# Editing a nanobody against a Halosimplex protein

The target is the halobacterial output domain-containing protein from Halosimplex.

Target sequence: MSTTTPGHSDDSQPPSESVVSSVAAHKGVDQVALPPLYEALDPDALDALFSTPDGTGGRVTFDYAGCTVECASDGSVDVRDAAV

Starting nanobody, numbered sequentially along the chain: EVQLVESGGGLVQPGGSLTLSCAASGSTSGIKASAWYRQAPGKKRELVAGIMRNGIPAYMDSVKGRFTISRDNAKNSVYLQMNSLRAEDTAVYYCAAFVRLSPGVNRMYWGQGTLVTVSS

Co-folded model of the target and the binder:
């Protein structure tokens, strides 16, 4: 389950938006119910690291909204509960 | 405007270690993230490691556990400690900085690159 692409995010979405939508889907809530992503990391910086045509192969793992989130440069986002 | 200067590249034996340095100058207070990318001949440039302003790192899978990115804000410098080097790590390594120029305006700056060759 940990490697399943969550939700139905458009593959043209910036990684930061894919993170928020994937976490919302995982928790079964609307995105507005989540804390702001910038409290966990800078969304523009995340997008910049992975969105350049030359930047492939990267992966970041961080805690957000009570979840462990793993975001990869291929657009995949894995979401797991941090404390079950 | 930001200028980036890499140093520390060179020839090293397999299993060896090397530290890359990237010194930033200019308008460095706007740096939101710093990163190392690499490009081997005939391959696409790829993110090796990144570090965000808040210290969260990113790594490519093949280097995780072997490479460590770090930052020294007093020196406006970012480092890549490379351990357990392998032949496939041979590439030109580029320092990059993602910089806020003004609200809503960002730009990626690149260094000139430093060659790392892993060969016995």
């Amino acid at each position: 389950m940990s490697t399943t692409t969550p939700g139905h995010s458009d593959d043209s979405q910036p990684p930061s938006e894919s993170v928020v939508s994937s976490v919302a889907a995982h928790k079964g809530v609307d995105q507005v119910a989540l804390p702001p992503l910038y409290e966990a990391l800078d969304p523009d910086a995340l997008d910049a690291l992975f969105s350049t045509p030359d930047g492939t192969g990267g992966r970041v793992t961080f805690d957000y909204a009570g979840c462990t989130v793993e975001c990869a440069s291929d657009g995949s986002v894995d979401v797991r509960d941090a404390a079950v | 405007e930001v200028q980036l200067v890499e140093s520390g590249g060179g020839l090293v034996q397999p299993g060896g270690s090397l530290t890359l340095s990237c010194a930033a100058s200019g308008s460095t207070s706007g740096i939101k993230a710093s990163a190392w990318y690499r490009q081997a001949p005939g391959k696409k440039r790829e993110l090796v490691a990144g570090i965000m302003r808040n210290g969260i790192p990113a790594y490519m899978d093949s280097v995780k556990g072997r490479f460590t990115i770090s930052r020294d804000n007093a020196k406006n410098s970012v480092y890549l400690q490379m351990n357990s080097l392998r032949a496939e790590d041979t590439a030109v390594y580029y320092c990059a900085a993602f910089v806020r120029l003004s609200p809503g305006v960002n730009r990626m700056y690149w260094g000139q690159g430093t060659l790392v060759t892993v060969s016995s």

Every structure and effect reported here comes from computational prediction, not from measurement.

Round 1. For the F98R variant, predicted binding is far worse. In CDR3, Phe98 rests against the target's helical residues Asp44, Ala45 and Ala48, whereas the arginine variant cannot be placed reliably. Despite the nearby aspartate, this patch seems to need a nonpolar partner. The starting design remains the current lead.

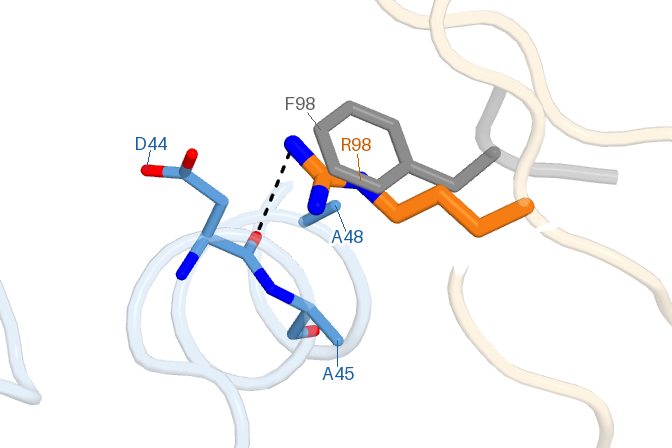
F98R by target Asp44, Ala45 and Ala48, with the old side chain gray, the new one orange and target residues blue. Each close-up shows one of several predicted models, with close polar atoms joined by dashes; the description keeps to bonds found in a majority of the models.

Round 2. Under P57L, predicted affinity rises. CDR2's Pro57 only grazes target Val60, and leucine adds equally light contact with target Arg59 and Thr61, while binder Met52 loses target Ala45. These contacts explain little, though removing proline may relax the backbone. P57L enters the current lead.

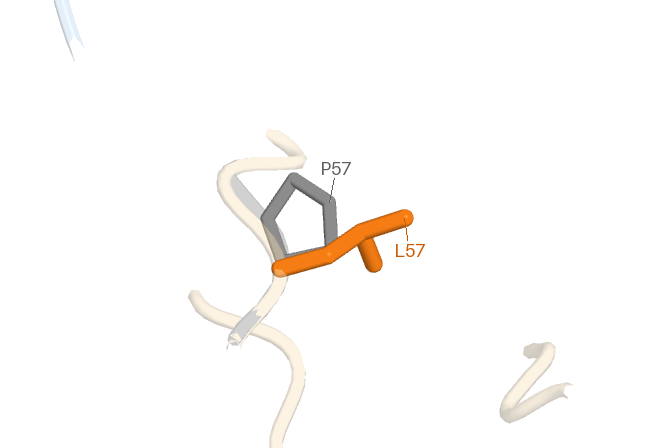
P57L, with no target residue close enough to draw.

Round 3. The F98M edit leaves modelled affinity about the same and is not kept. Methionine covers target Asp44, Ala45 and Ala48 as phenylalanine does, suggesting that the ring is dispensable. Binder Arg100 takes over Lys32's salt bridges to target Asp42 and Asp44.

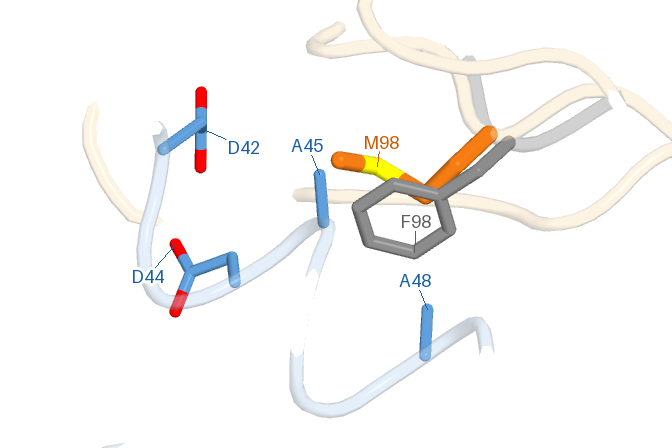
F98M by target Asp42, Asp44, Ala45 and Ala48.

Round 4. The predicted consequence of G104Y is essentially unchanged binding. Neither residue at this CDR3 position holds a steady target contact, so the added ring apparently goes unused. Binder Lys32 loses its salt bridge to target Asp44 without evident cost. Gly104 stays.

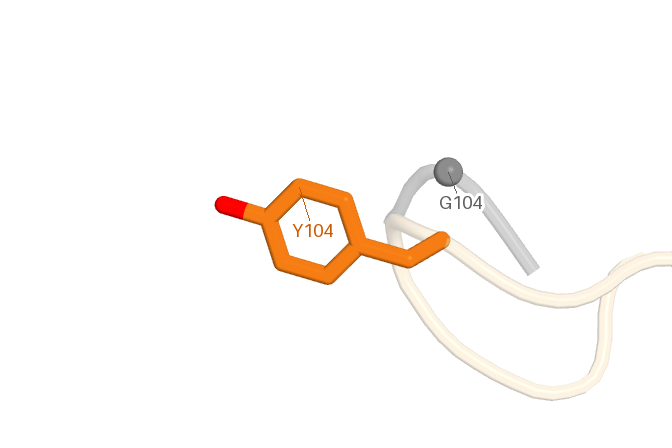
G104Y, with no target residue within drawing range.

Round 5. For the F98K variant, computed binding is far worse, and Phe98 stays. Its packing against target Asp44, Ala45 and Ala48 gives way to an uncertain binding arrangement. As with arginine, the likely problem is burying a charge against two alanines.

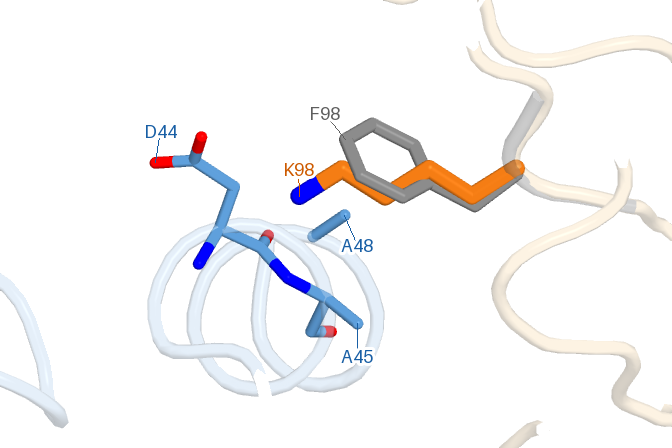
F98K laid onto the earlier design's pose, by target Asp44, Ala45 and Ala48.

Round 6. Under L57K, expected affinity hardly moves. Leucine brushes target Arg59, Val60 and Thr61, and lysine brushes the first two. This position probably tolerates charge because it lies at the rim, within reach of water. The current lead keeps Leu57.

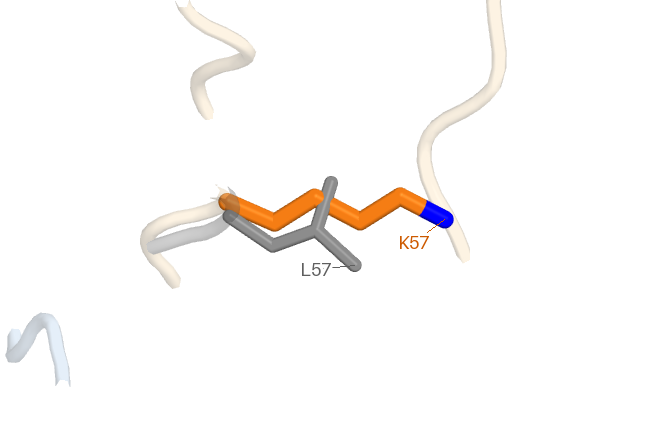
L57K, with no target residue near enough to show.

Round 7. The L57W edit compromises predicted affinity and is dropped. Of leucine's light target contacts, tryptophan retains only Val60. Binder Ile56 loses target Phe62, although binder Met52 and Trp110 gain target Ala45 and Thr52, respectively. The bulky ring may shift how CDR2 sits.

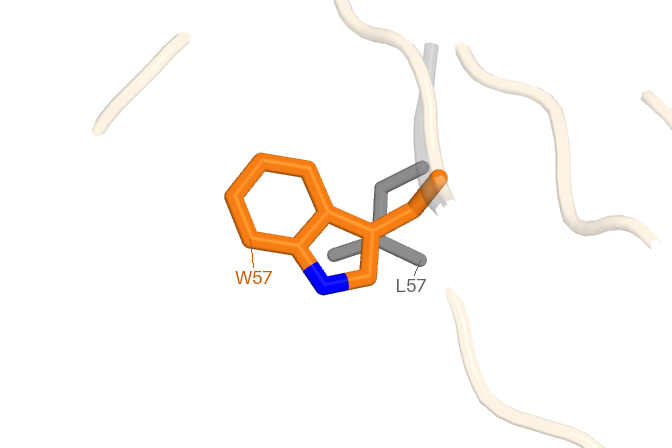
L57W, with no target residue close enough to draw.

Round 8. The modelled consequence of K32M with F98M is roughly preserved binding. In CDR1, Met32 touches target Asp42 and Asp44 without lysine's salt bridges, which binder Arg100 supplies instead, possibly in compensation. Position 98 shifts from target Asp44, Ala45 and Ala48 to Ala48 and Leu49. Neither edit is kept.

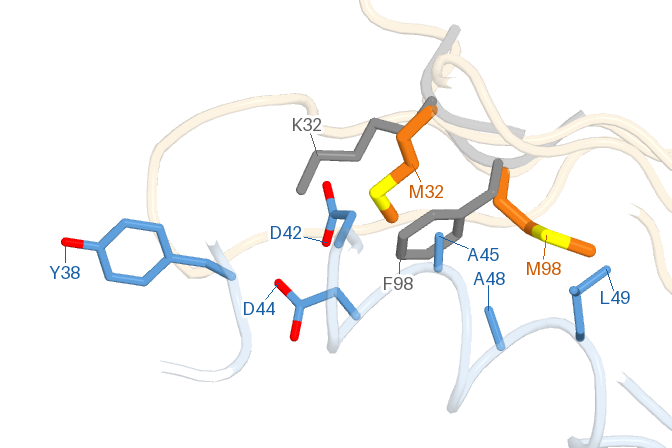
K32M and F98M by target Tyr38, Asp42, Asp44, Ala45, Ala48 and Leu49.

Round 9. For the A58I variant, predicted binding is better. CDR2's Ala58 meets only target Val60, while isoleucine also reaches Phe50 and Gly58, plausibly filling nonpolar space between the target's helix and strand. Among other shifts, binder Lys44 gains a salt bridge to target Asp54, and binder Ile56 loses target Phe62. A58I joins the current lead.

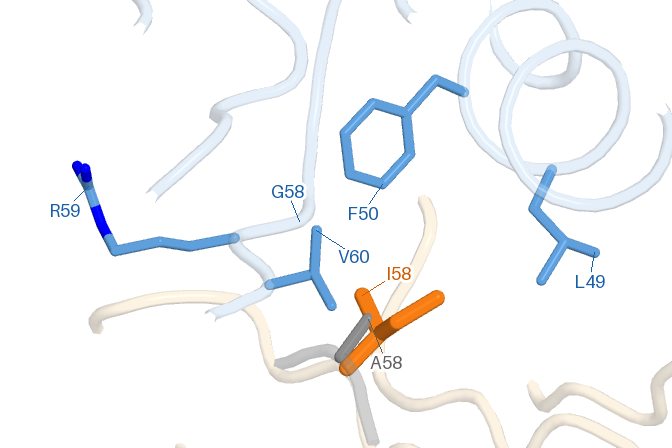
A58I by target Leu49, Phe50, Gly58, Arg59 and Val60.

Round 10. Under I56L, computed affinity falls. In CDR2, Ile56 lies against target Leu41, and leucine adds Val60 and Phe62. However, binder Lys44 loses its bridge to target Asp54, and binder Leu47 leaves target Leu49. The differently branched side chain may gain local contact at the expense of overall fit. Ile56 stays.

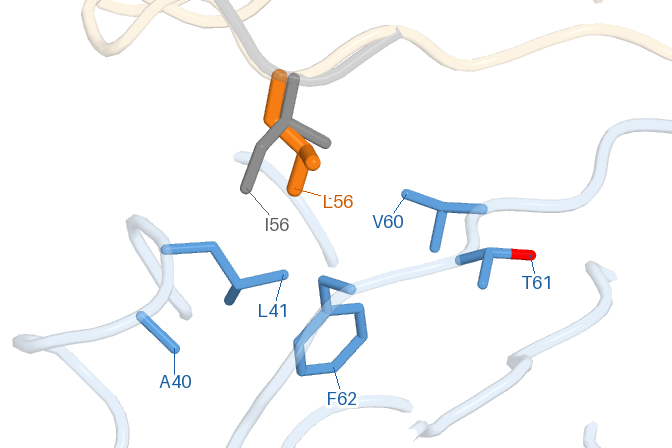
I56L by target Ala40, Leu41, Val60, Thr61 and Phe62.

Round 11. Together, L57I and Y59R severely compromise predicted affinity and are dropped. Position 57 still skims target Arg59 and Val60, and CDR2 position 59 keeps its backbone hydrogen bond to target Arg59. The new arginine may repel that target residue. Target Asp54 also loses its bridge to binder Lys44 and lies near the like-charged binder Glu46. Neither edit can be blamed alone.

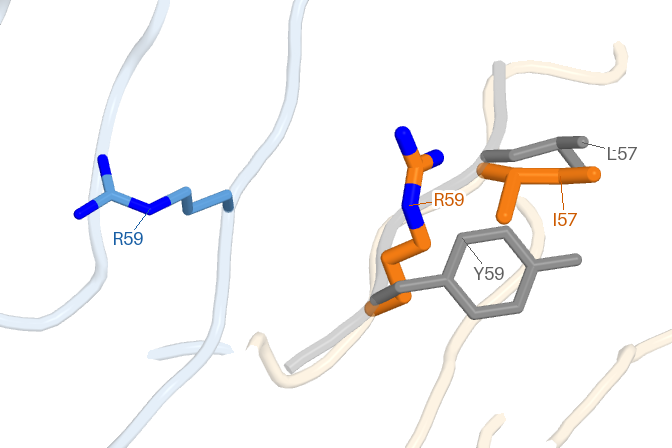
L57I and Y59R by target Arg59.

Round 12. The expected consequence of I58W is greatly weakened binding. Tryptophan keeps target Phe50 and Val60 but trades Gly58 for Leu49, and binder Lys44 loses its bridge to target Asp54. The ring is probably too large to sit between helix and strand without displacing the binder. Ile58 stays.

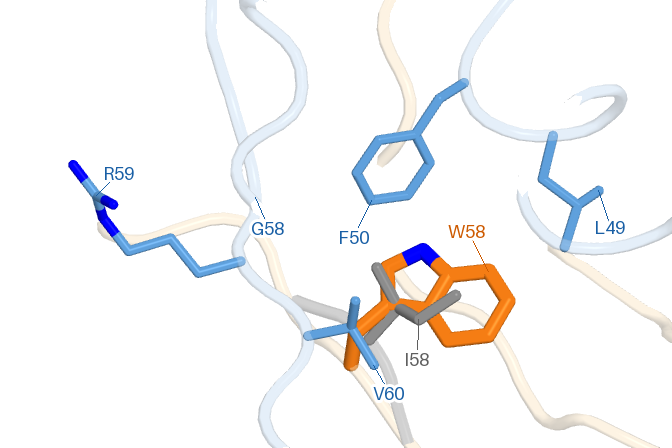
I58W by target Leu49, Phe50, Gly58, Arg59 and Val60.

Round 13. For the variant with K32A and Y59W, modelled binding is worse. Alanine gives up the salt bridges to target Asp42 and Asp44, which binder Arg100 picks up. Trp59 preserves the backbone bond to target Arg59, while binder Leu47 loses target Leu49. The contacts do not single out a cause, and both edits are dropped.

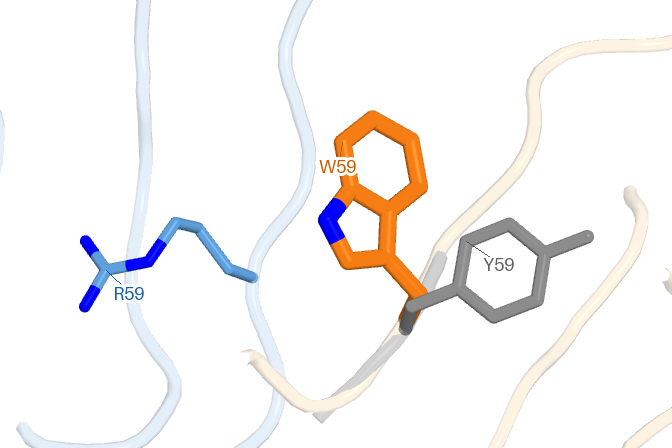
Y59W by target Arg59.

Round 14. Under I58L with F98I, predicted affinity falls sharply. Leu58 keeps target Phe50 and Val60 but exchanges Gly58 for Leu49. Ile98 keeps target Ala48 but leaves Asp44 and Ala45, also for Leu49, which binder Leu47 and Met108 no longer contact. Both edits remain nonpolar, so shape is the likely problem, though their effects cannot be separated. Neither is kept.

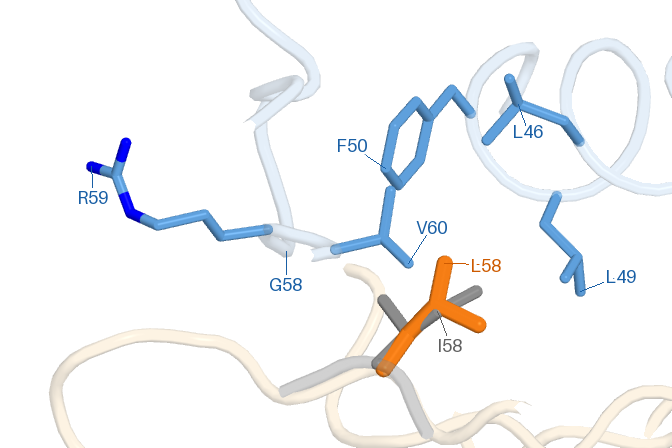
I58L by target Leu46, Leu49, Phe50, Gly58, Arg59 and Val60.

Round 15. Together, M52F and I58A boost computed affinity, and both enter the current lead. In CDR2, Phe52 keeps methionine's contacts with target Leu41, Ala45 and Leu46 and adds Leu49. Ala58 holds target Phe50 and Val60 but loses Gly58, while binder Ala35 and Ile56 gain target Leu49 and Phe62, respectively. Because I58A restores the original residue, only M52F separates this design from the round 2 lead. That points to the ring, which probably fills this hydrophobic patch better than methionine.

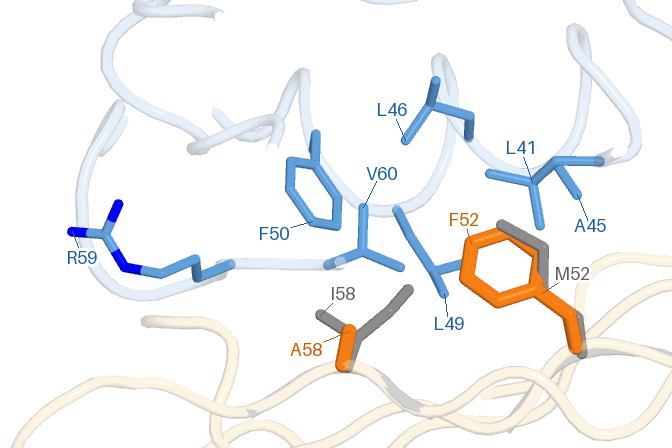
M52F and I58A by target Leu41, Ala45, Leu46, Leu49, Phe50, Arg59 and Val60.

Round 16. The predicted consequence of A35S with M108G is weakened binding. CDR1's Ala35 sits against target Leu49, which the polar serine hardly reaches, and glycine removes CDR3's Met108 contact with target Ala48. Either loss of nonpolar cover on the helix could be responsible. Both edits are dropped.

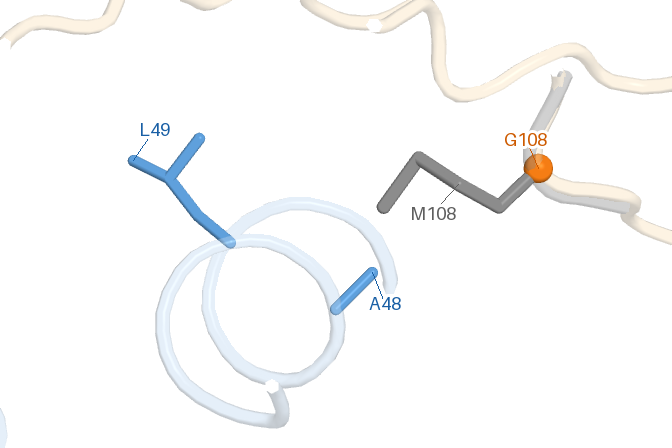
M108G by target Ala48 and Leu49.

Round 17. For the F52K variant, expected binding is far worse. Phe52 nestles among target Leu41, Ala45, Leu46 and Leu49, but with lysine no dependable complex emerges. These nonpolar side chains presumably offer nothing to offset a buried charge. Phe52 stays.

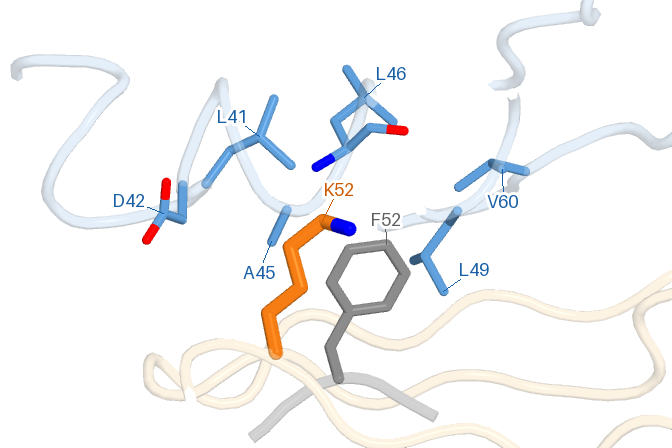
F52K by target Leu41, Asp42, Ala45, Leu46, Leu49 and Val60.

Round 18. Under A35K, modelled affinity drops steeply. Lysine contacts target Leu49 as alanine does, but binder Ala33, Ala58 and Met60 lose target Leu49, Phe50 and Gly57, respectively. A long, charged side chain here seems to disturb the surrounding packing. Ala35 stays.

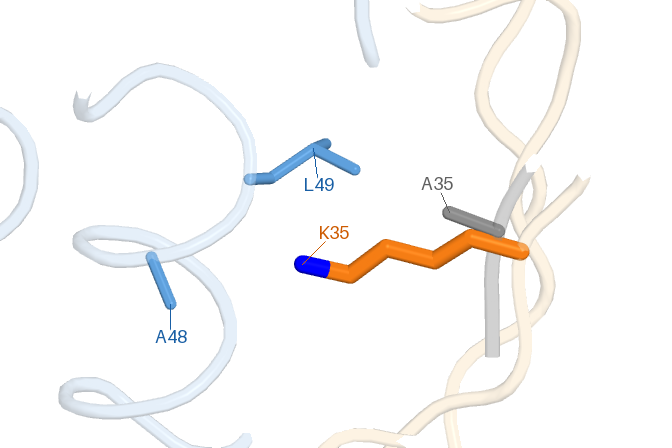
A35K by target Ala48 and Leu49.

The best design is the round 15 lead, which carries M52F and P57L. Its complex is modelled with confidence, and it is predicted to bind far better than the start.

Final sequence: EVQLVESGGGLVQPGGSLTLSCAASGSTSGIKASAWYRQAPGKKRELVAGIFRNGILAYMDSVKGRFTISRDNAKNSVYLQMNSLRAEDTAVYYCAAFVRLSPGVNRMYWGQGTLVTVSS

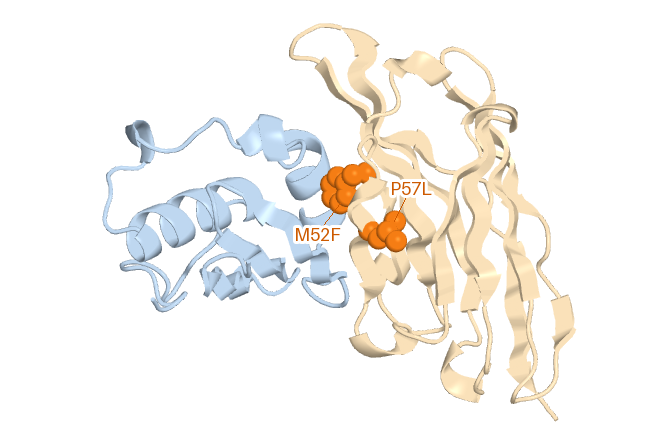
The whole final complex, with the target pale blue, the binder pale orange and side chains that differ from the start as orange spheres.

The predictions favor a binder that covers the target's hydrophobic surface from Leu41 to Phe50 with well-fitted nonpolar side chains. That means phenylalanine at binder position 52, phenylalanine or methionine at 98, a small Ala35 and probably Met108. Along the target's strand, they favor binder Ile56 and alanine or isoleucine at 58, with isoleucine tested only alongside Met52. At the peripheral position 57, leucine or lysine serves.

Polar contacts frame this core. Binder Tyr37, Asn54, Tyr59 and Asp61 hydrogen-bond to the target's backbone, Asp61 also pairs with target Arg59, and binder Lys32 or Arg100 meets target Asp42 and Asp44. The predictions disfavor positive charge at binder positions 35, 52 and 98, tryptophan at 57 or 58, and leucine at 56. Replacing Tyr59 also looks risky, although that evidence comes only from paired edits.